How can a small helical binder grip a surface that mixes positive charges, negative charges and nonpolar side chains? That is the problem posed by this site on arsenate reductase, where any charged group that gives up its surrounding water needs a suitable partner in return.

Target sequence: MPSNIQIFGFHDCPDTRKALRFFAERRIAVHFVDLSERPASKGELKRFADRFGPAAVVDKGGATYKAMGLRVALDSPQRLLERALAEPRLLRTPLVRNGGKVTVGHTPDEWQAWVEADKKPPSAGAKPA

Starting binder, 63 residues: SKNLTEAERIRLLKNFLFDVEQFTKSNRKKMARKGLSEAERIRIERRFIRDMENIIKEYEAAQ

All structures and binding outcomes here are computed predictions, and none comes from an experiment. Each variant is built on the working design, meaning the best so far, and compared with it.

## Variant 1

Would Phe18→Tyr + Lys30→Ser make the binder hold the target any differently from the starting design?

Prediction: Yes, much more weakly. In the binder's first helix, Phe18 rests against target Leu20, Arg21 and Ala24, while Lys30 forms salt bridges with target Asp34 and Glu37 and a hydrogen bond to Ser36. The variant has no reliable placement. The added hydroxyl, the lost charge or both could be responsible.

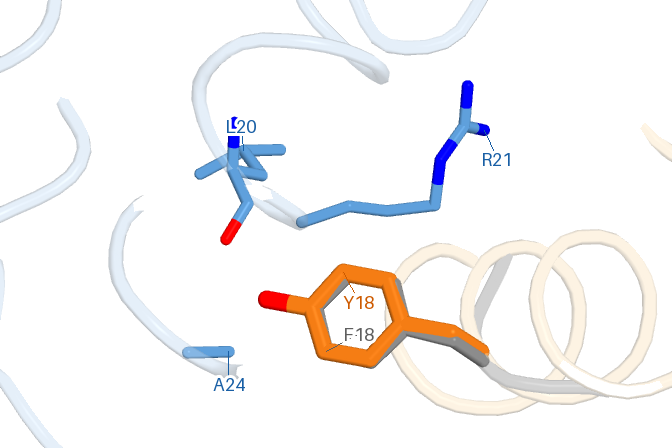
Phe18→Tyr on the earlier pose, with the old side chain gray, the new one orange, and target Leu20, Arg21 and Ala24 blue. The close-ups each come from a single predicted structure, whose polar contacts are dashed; some don't hold up in repeat predictions, and the text doesn't count them.

## Variant 2

If the working design acquires Arg11→Ser, which way does binding move?

Prediction: Probably nowhere. Neither side chain makes a lasting target contact from this first-helix position, which may explain the indifference. Arg11 stays.

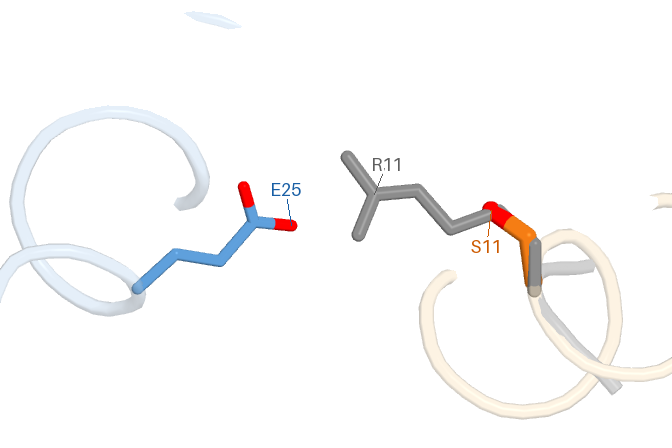
Arg11→Ser, with target Glu25.

## Variant 3

How is binding affected by Phe18→Gln?

Prediction: Very negatively. The ring that lies on target Leu20, Arg21 and Ala24 is gone, and no dependable pose remains. A polar amide is probably a poor cover for this largely nonpolar stretch of target helix.

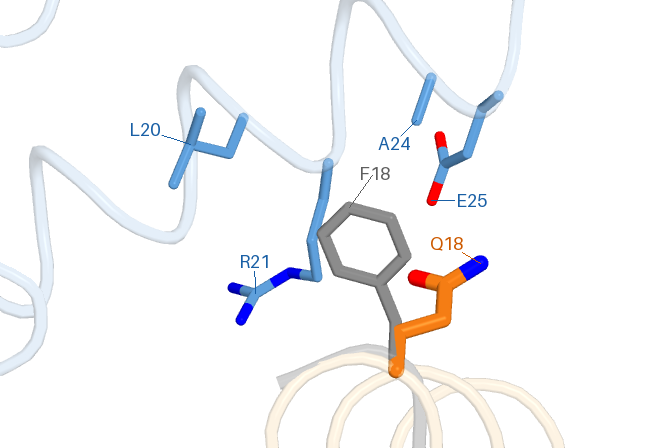
Phe18→Gln on the earlier pose, with target Leu20, Arg21, Ala24 and Glu25.

## Variant 4

Would Asp19→Ser + Glu58→Tyr change how the binder holds the target?

Prediction: Yes, it holds far more weakly. Binder Asp19 pairs with target Arg17 and Arg21, and binder Glu58 reaches Arg17 from the second helix. With both acids gone, the binder cannot be placed with confidence. Lost charge pairing is a likely cause, though each edit's share is unknown.

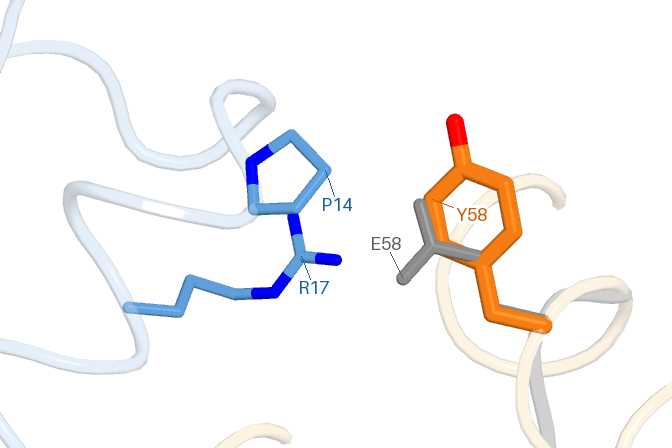
Glu58→Tyr on the earlier pose, with target Pro14 and Arg17.

## Variant 5

Suppose the working design takes on Asp19→Glu: where does binding go?

Prediction: Sharply downward, most likely. Glutamate keeps the charge that pairs with target Arg17 and Arg21, yet the pose becomes uncertain. One extra methylene seems to spoil the fit, suggesting that geometry matters here alongside charge.

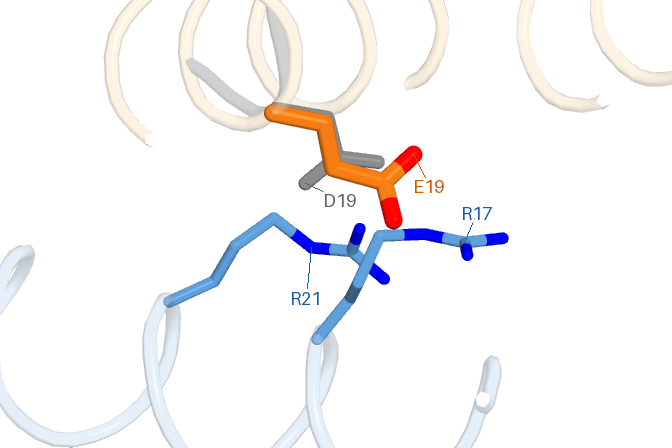
Asp19→Glu on the earlier pose, with target Arg17 and Arg21.

## Variant 6

What does Phe18→Val + Asp19→Asn do to binding?

Prediction: It weakens it greatly, leaving no convincing pose. Valine offers less surface than the ring to the patch around target Leu20, and asparagine lacks the charge for salt bridges to target Arg17 and Arg21. Either loss could be enough.

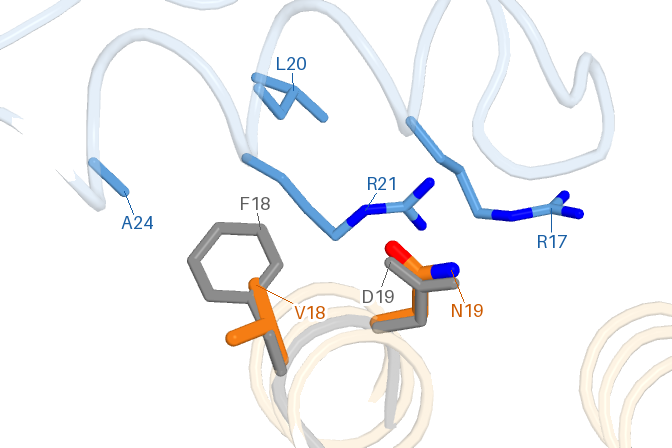
Phe18→Val + Asp19→Asn on the earlier pose, with target Arg17, Leu20, Arg21 and Ala24.

## Variant 7

Would a binder with Asn15→Asp + Glu58→Asp bind any differently from the working design?

Prediction: Yes, more strongly. In the first helix, Asn15 only leans on target Arg21, whereas Asp15 adds a salt bridge to it, despite the nearby negative charge of target Glu25. Binder Asp58 preserves the pairing with target Arg17. The new bridge is a plausible cause, but neither edit is tested alone. Both are carried forward.

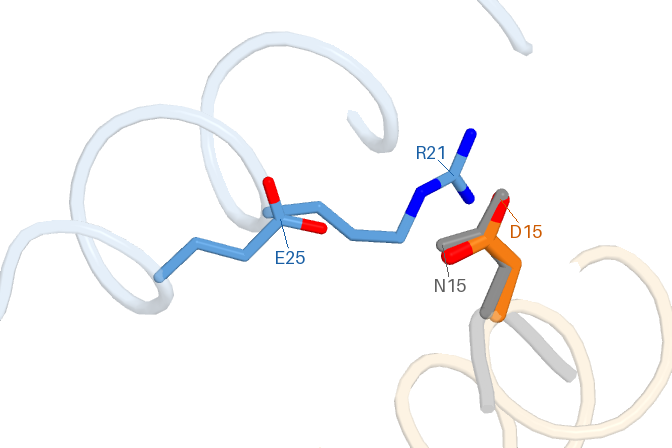
Asn15→Asp, with target Arg21 and Glu25.

## Variant 8

If the working design acquires Asp15→His, which way does binding move?

Prediction: Steeply downward, most likely. The acid that pairs with target Arg21 is lost, and the binder's position is unresolved. Since neutral asparagine is tolerated here, histidine's bulk or shape probably adds to the damage.

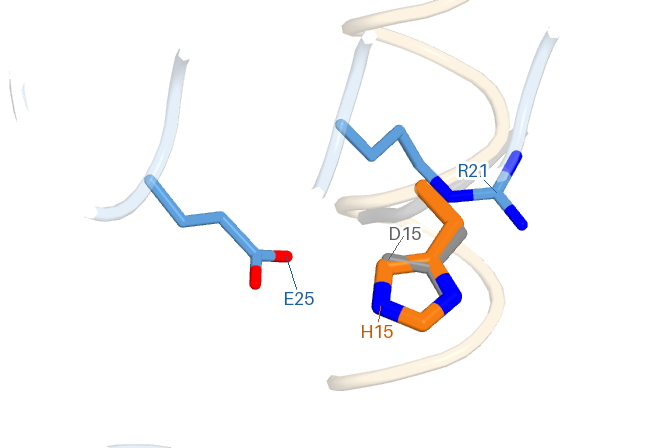
Asp15→His, with target Arg21 and Glu25.

## Variant 9

How is binding affected by Arg47→Lys + Asp58→His?

Prediction: Very negatively. In the second helix, Arg47 hydrogen-bonds to the backbone of target Ser36, and lysine still bonds to and touches that residue. His58 meets target Pro14 but trades the salt bridge with Arg17 for a hydrogen bond. Other contacts also lapse, including binder Arg33's bridge to target Glu37. Losing the acid may matter most, but the edits are not separated.

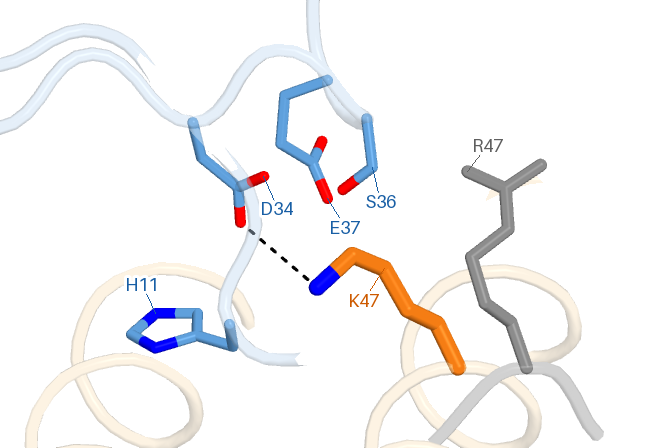
Arg47→Lys, with target His11, Asp34, Ser36 and Glu37.

## Variant 10

Would Lys30→Ser alone leave the binder binding any differently?

Prediction: Yes, much more weakly. Lysine bridges target Asp34 and Glu37, and with serine no trustworthy pose emerges. A short, neutral side chain presumably lacks both the reach and the charge these acids call for.

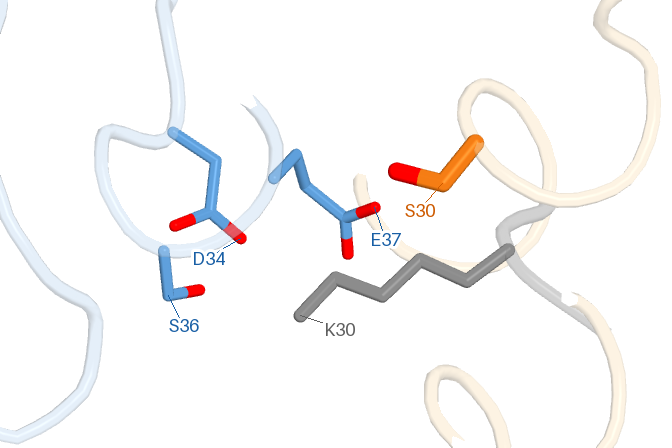
Lys30→Ser, with target Asp34, Ser36 and Glu37.

## Variant 11

Suppose the working design takes on Asn54→Ala: where does binding go?

Prediction: Upward, most likely. Asn54, in the second helix, only grazes target Asp12, while alanine settles against it. Binder Asp51 shifts its contact from target Asp12 to His11. The small, helix-favoring residue may allow a closer fit to this loop. The edit is carried forward.

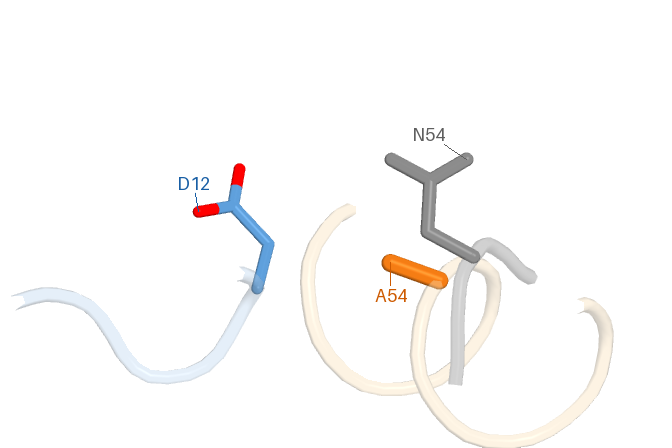
Asn54→Ala, with target Asp12.

## Variant 12

What does Asp19→Leu do to binding?

Prediction: It weakens it severely. Leucine cannot replace the salt bridges to target Arg17 and Arg21, and the binder finds no clear seat. Hydrocarbon beside two positive charges probably leaves them poorly compensated.

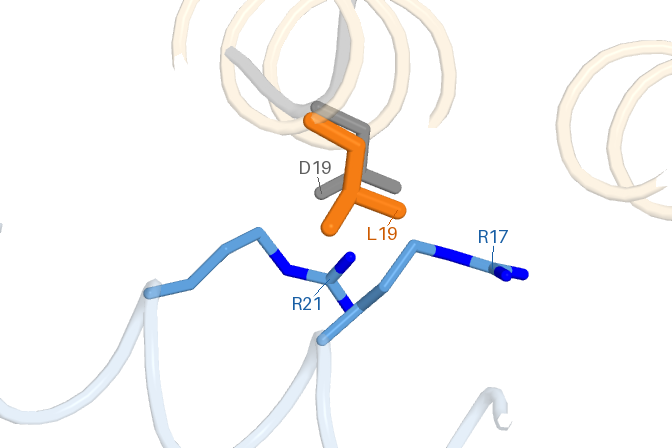
Asp19→Leu on the earlier pose, with target Arg17 and Arg21.

## Variant 13

Would Phe23→Leu change how the binder holds the target?

Prediction: Yes, it holds far more strongly. Both side chains press on target His11 from the first helix. With leucine, binder Ser26 also packs there, binder Arg43 pairs with target Glu37, and binder Arg47 exchanges its backbone bond at target Ser36 for a salt bridge to Asp12. The smaller side chain may let its neighbors seat better. Leu23 joins the working design.

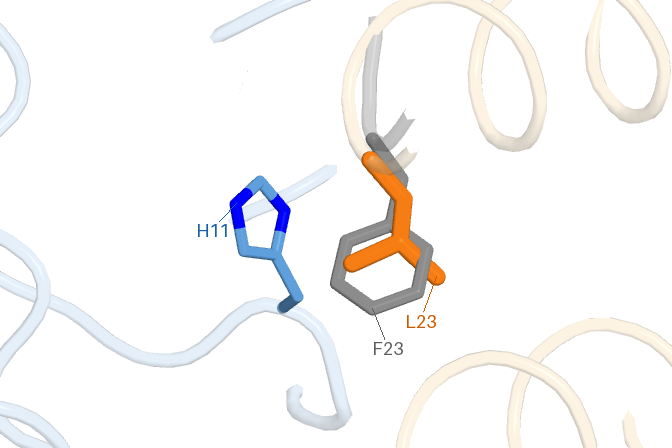
Phe23→Leu, with target His11.

## Variant 14

If the working design acquires Arg47→Ser, which way does binding move?

Prediction: It probably stays flat. Arginine pairs with target Asp12 and touches Ser36, but lies near the target's positive Arg89. Serine merely brushes target Glu37. Binder Arg50 takes over the Asp12 bridge, also near Arg89, which may offset the loss. Arg47 stays.

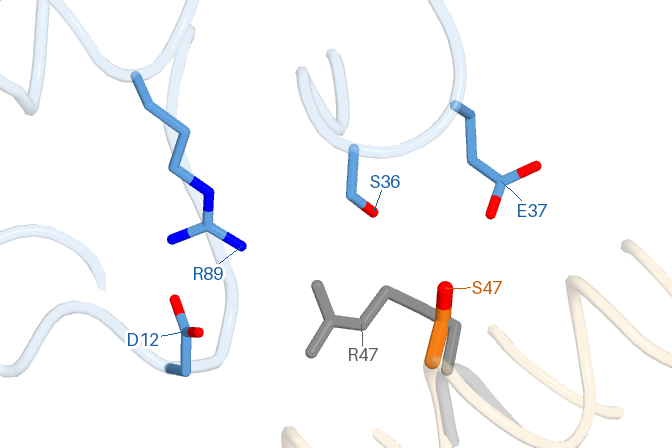
Arg47→Ser, with target Asp12, Ser36, Glu37 and Arg89.

## Variant 15

How is binding affected by Asp19→Gln + Arg47→Leu?

Prediction: Very negatively. The charges that pair with target Arg17, Arg21 and Asp12 are removed, and the docking becomes unreliable. Since binder position 47 tolerates serine, suspicion falls on position 19, though leucine may contribute.

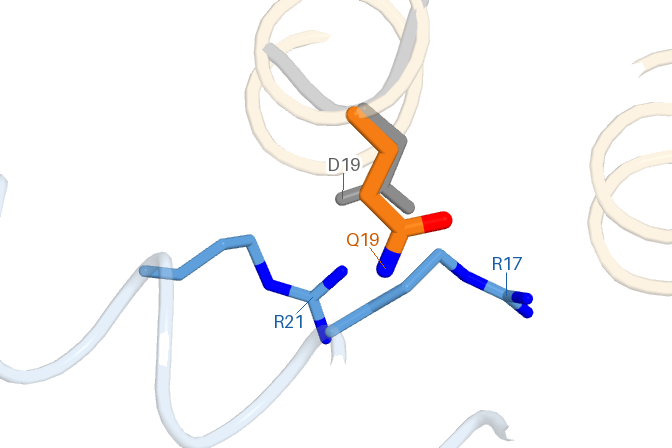
Asp19→Gln on the earlier pose, with target Arg17 and Arg21.

## Variant 16

Would a binder with Asp58→Phe bind any differently from the working design?

Prediction: Yes, much more weakly. The salt bridge to target Arg17 disappears, the ring finds no steady partner, and the binder shifts. The acid appears to help anchor this end of the second helix.

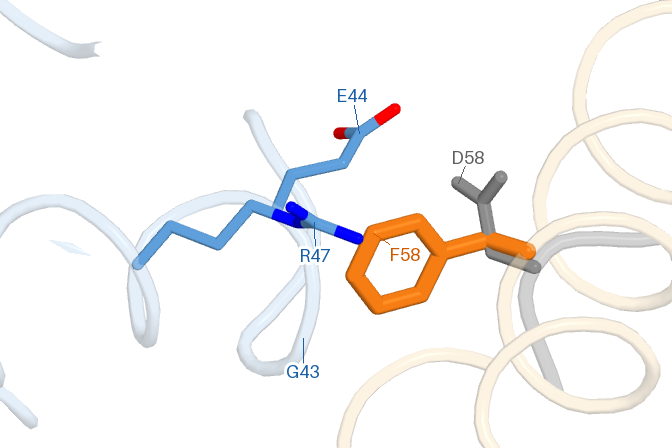
Asp58→Phe, with the old binder laid onto the new pose beside target Gly43, Glu44 and Arg47.

## Variant 17

Suppose the working design takes on Asp51→Leu + Asp58→Trp: where does binding go?

Prediction: Far downward, most likely. Binder Asp51 ordinarily touches target His11, and Asp58 pairs with target Arg17. The variant docks differently: Leu51 skims target Asp50, Gly53 and Pro54, while Trp58 lies along target Leu74 to Pro77 and hydrogen-bonds to the Asp75 backbone. These contacts apparently cannot replace the original interface.

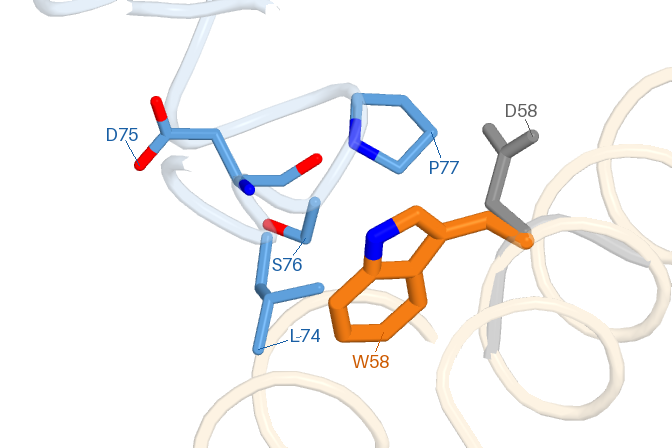
Asp58→Trp, with the old binder laid onto the new pose beside target Leu74, Asp75, Ser76 and Pro77.

## Variant 18

What does Gln22→Phe do to binding?

Prediction: Very little. In the first helix, Gln22 hardly reaches target His11, whereas phenylalanine nestles against target His11, Leu20 and Phe32. However, binder Ser26 loses its hold on His11, and binder Arg33 its bridge to target Glu37. Gains and losses seem to cancel, and Gln22 stays.

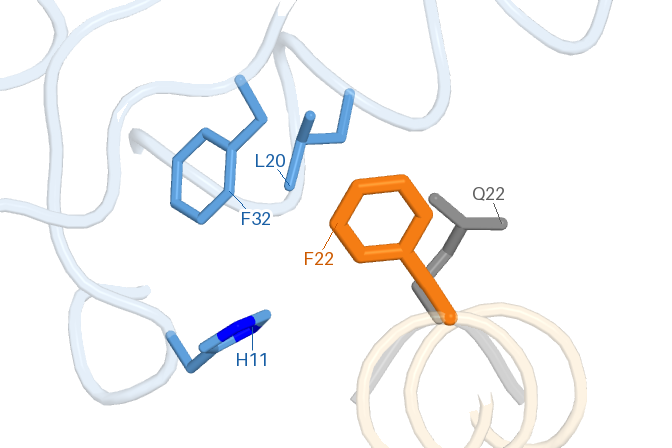
Gln22→Phe, with target His11, Leu20 and Phe32.

## Variant 19

Would Asp19→Lys leave the binder binding any differently?

Prediction: Yes, far more weakly. A positive side chain replaces the acid shared by target Arg17 and Arg21, probably turning attraction into repulsion. No credible pose results.

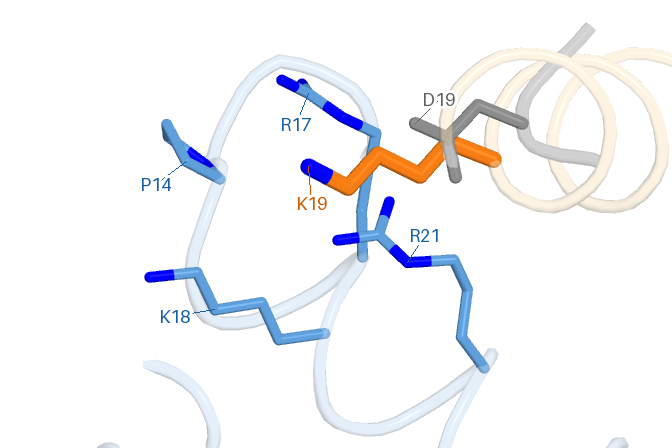
Asp19→Lys on the earlier pose, with target Pro14, Arg17, Lys18 and Arg21.

## What the target asks of a binder

The best design overall carries Asn15→Asp + Phe23→Leu + Asn54→Ala + Glu58→Asp. It is predicted to bind far better than the start, through a confidently modelled interface.

Final sequence: SKNLTEAERIRLLKDFLFDVEQLTKSNRKKMARKGLSEAERIRIERRFIRDMEAIIKDYEAAQ

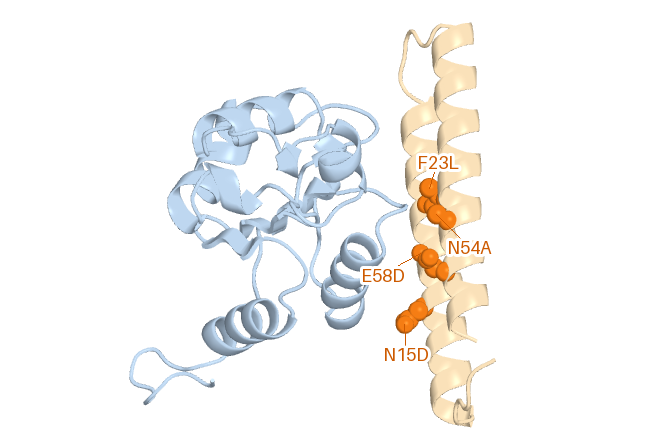
The final complex, with the target pale blue, the binder pale orange, and side chains that differ from the start as orange spheres.

The predictions favor aspartates at binder positions 15, 19 and 58, gathered around target Arg17 and Arg21. Position 19 looks especially exacting, since even glutamate fares badly. They also favor binder Phe18 on the patch of target Leu20, Arg21 and Ala24, and binder Lys30 facing target Asp34 and Glu37. Against the target's His11 and Asp12, smaller nonpolar side chains do better: leucine at binder position 23 and alanine at 54.

Binder positions 11, 22 and 47 each accept a substitution with little predicted effect, so an added contact is not automatically a gain. The changes to avoid, on these predictions, are bulky or positive replacements for the three acids, a polar side chain in place of the Phe18 ring, and loss of the charge at Lys30.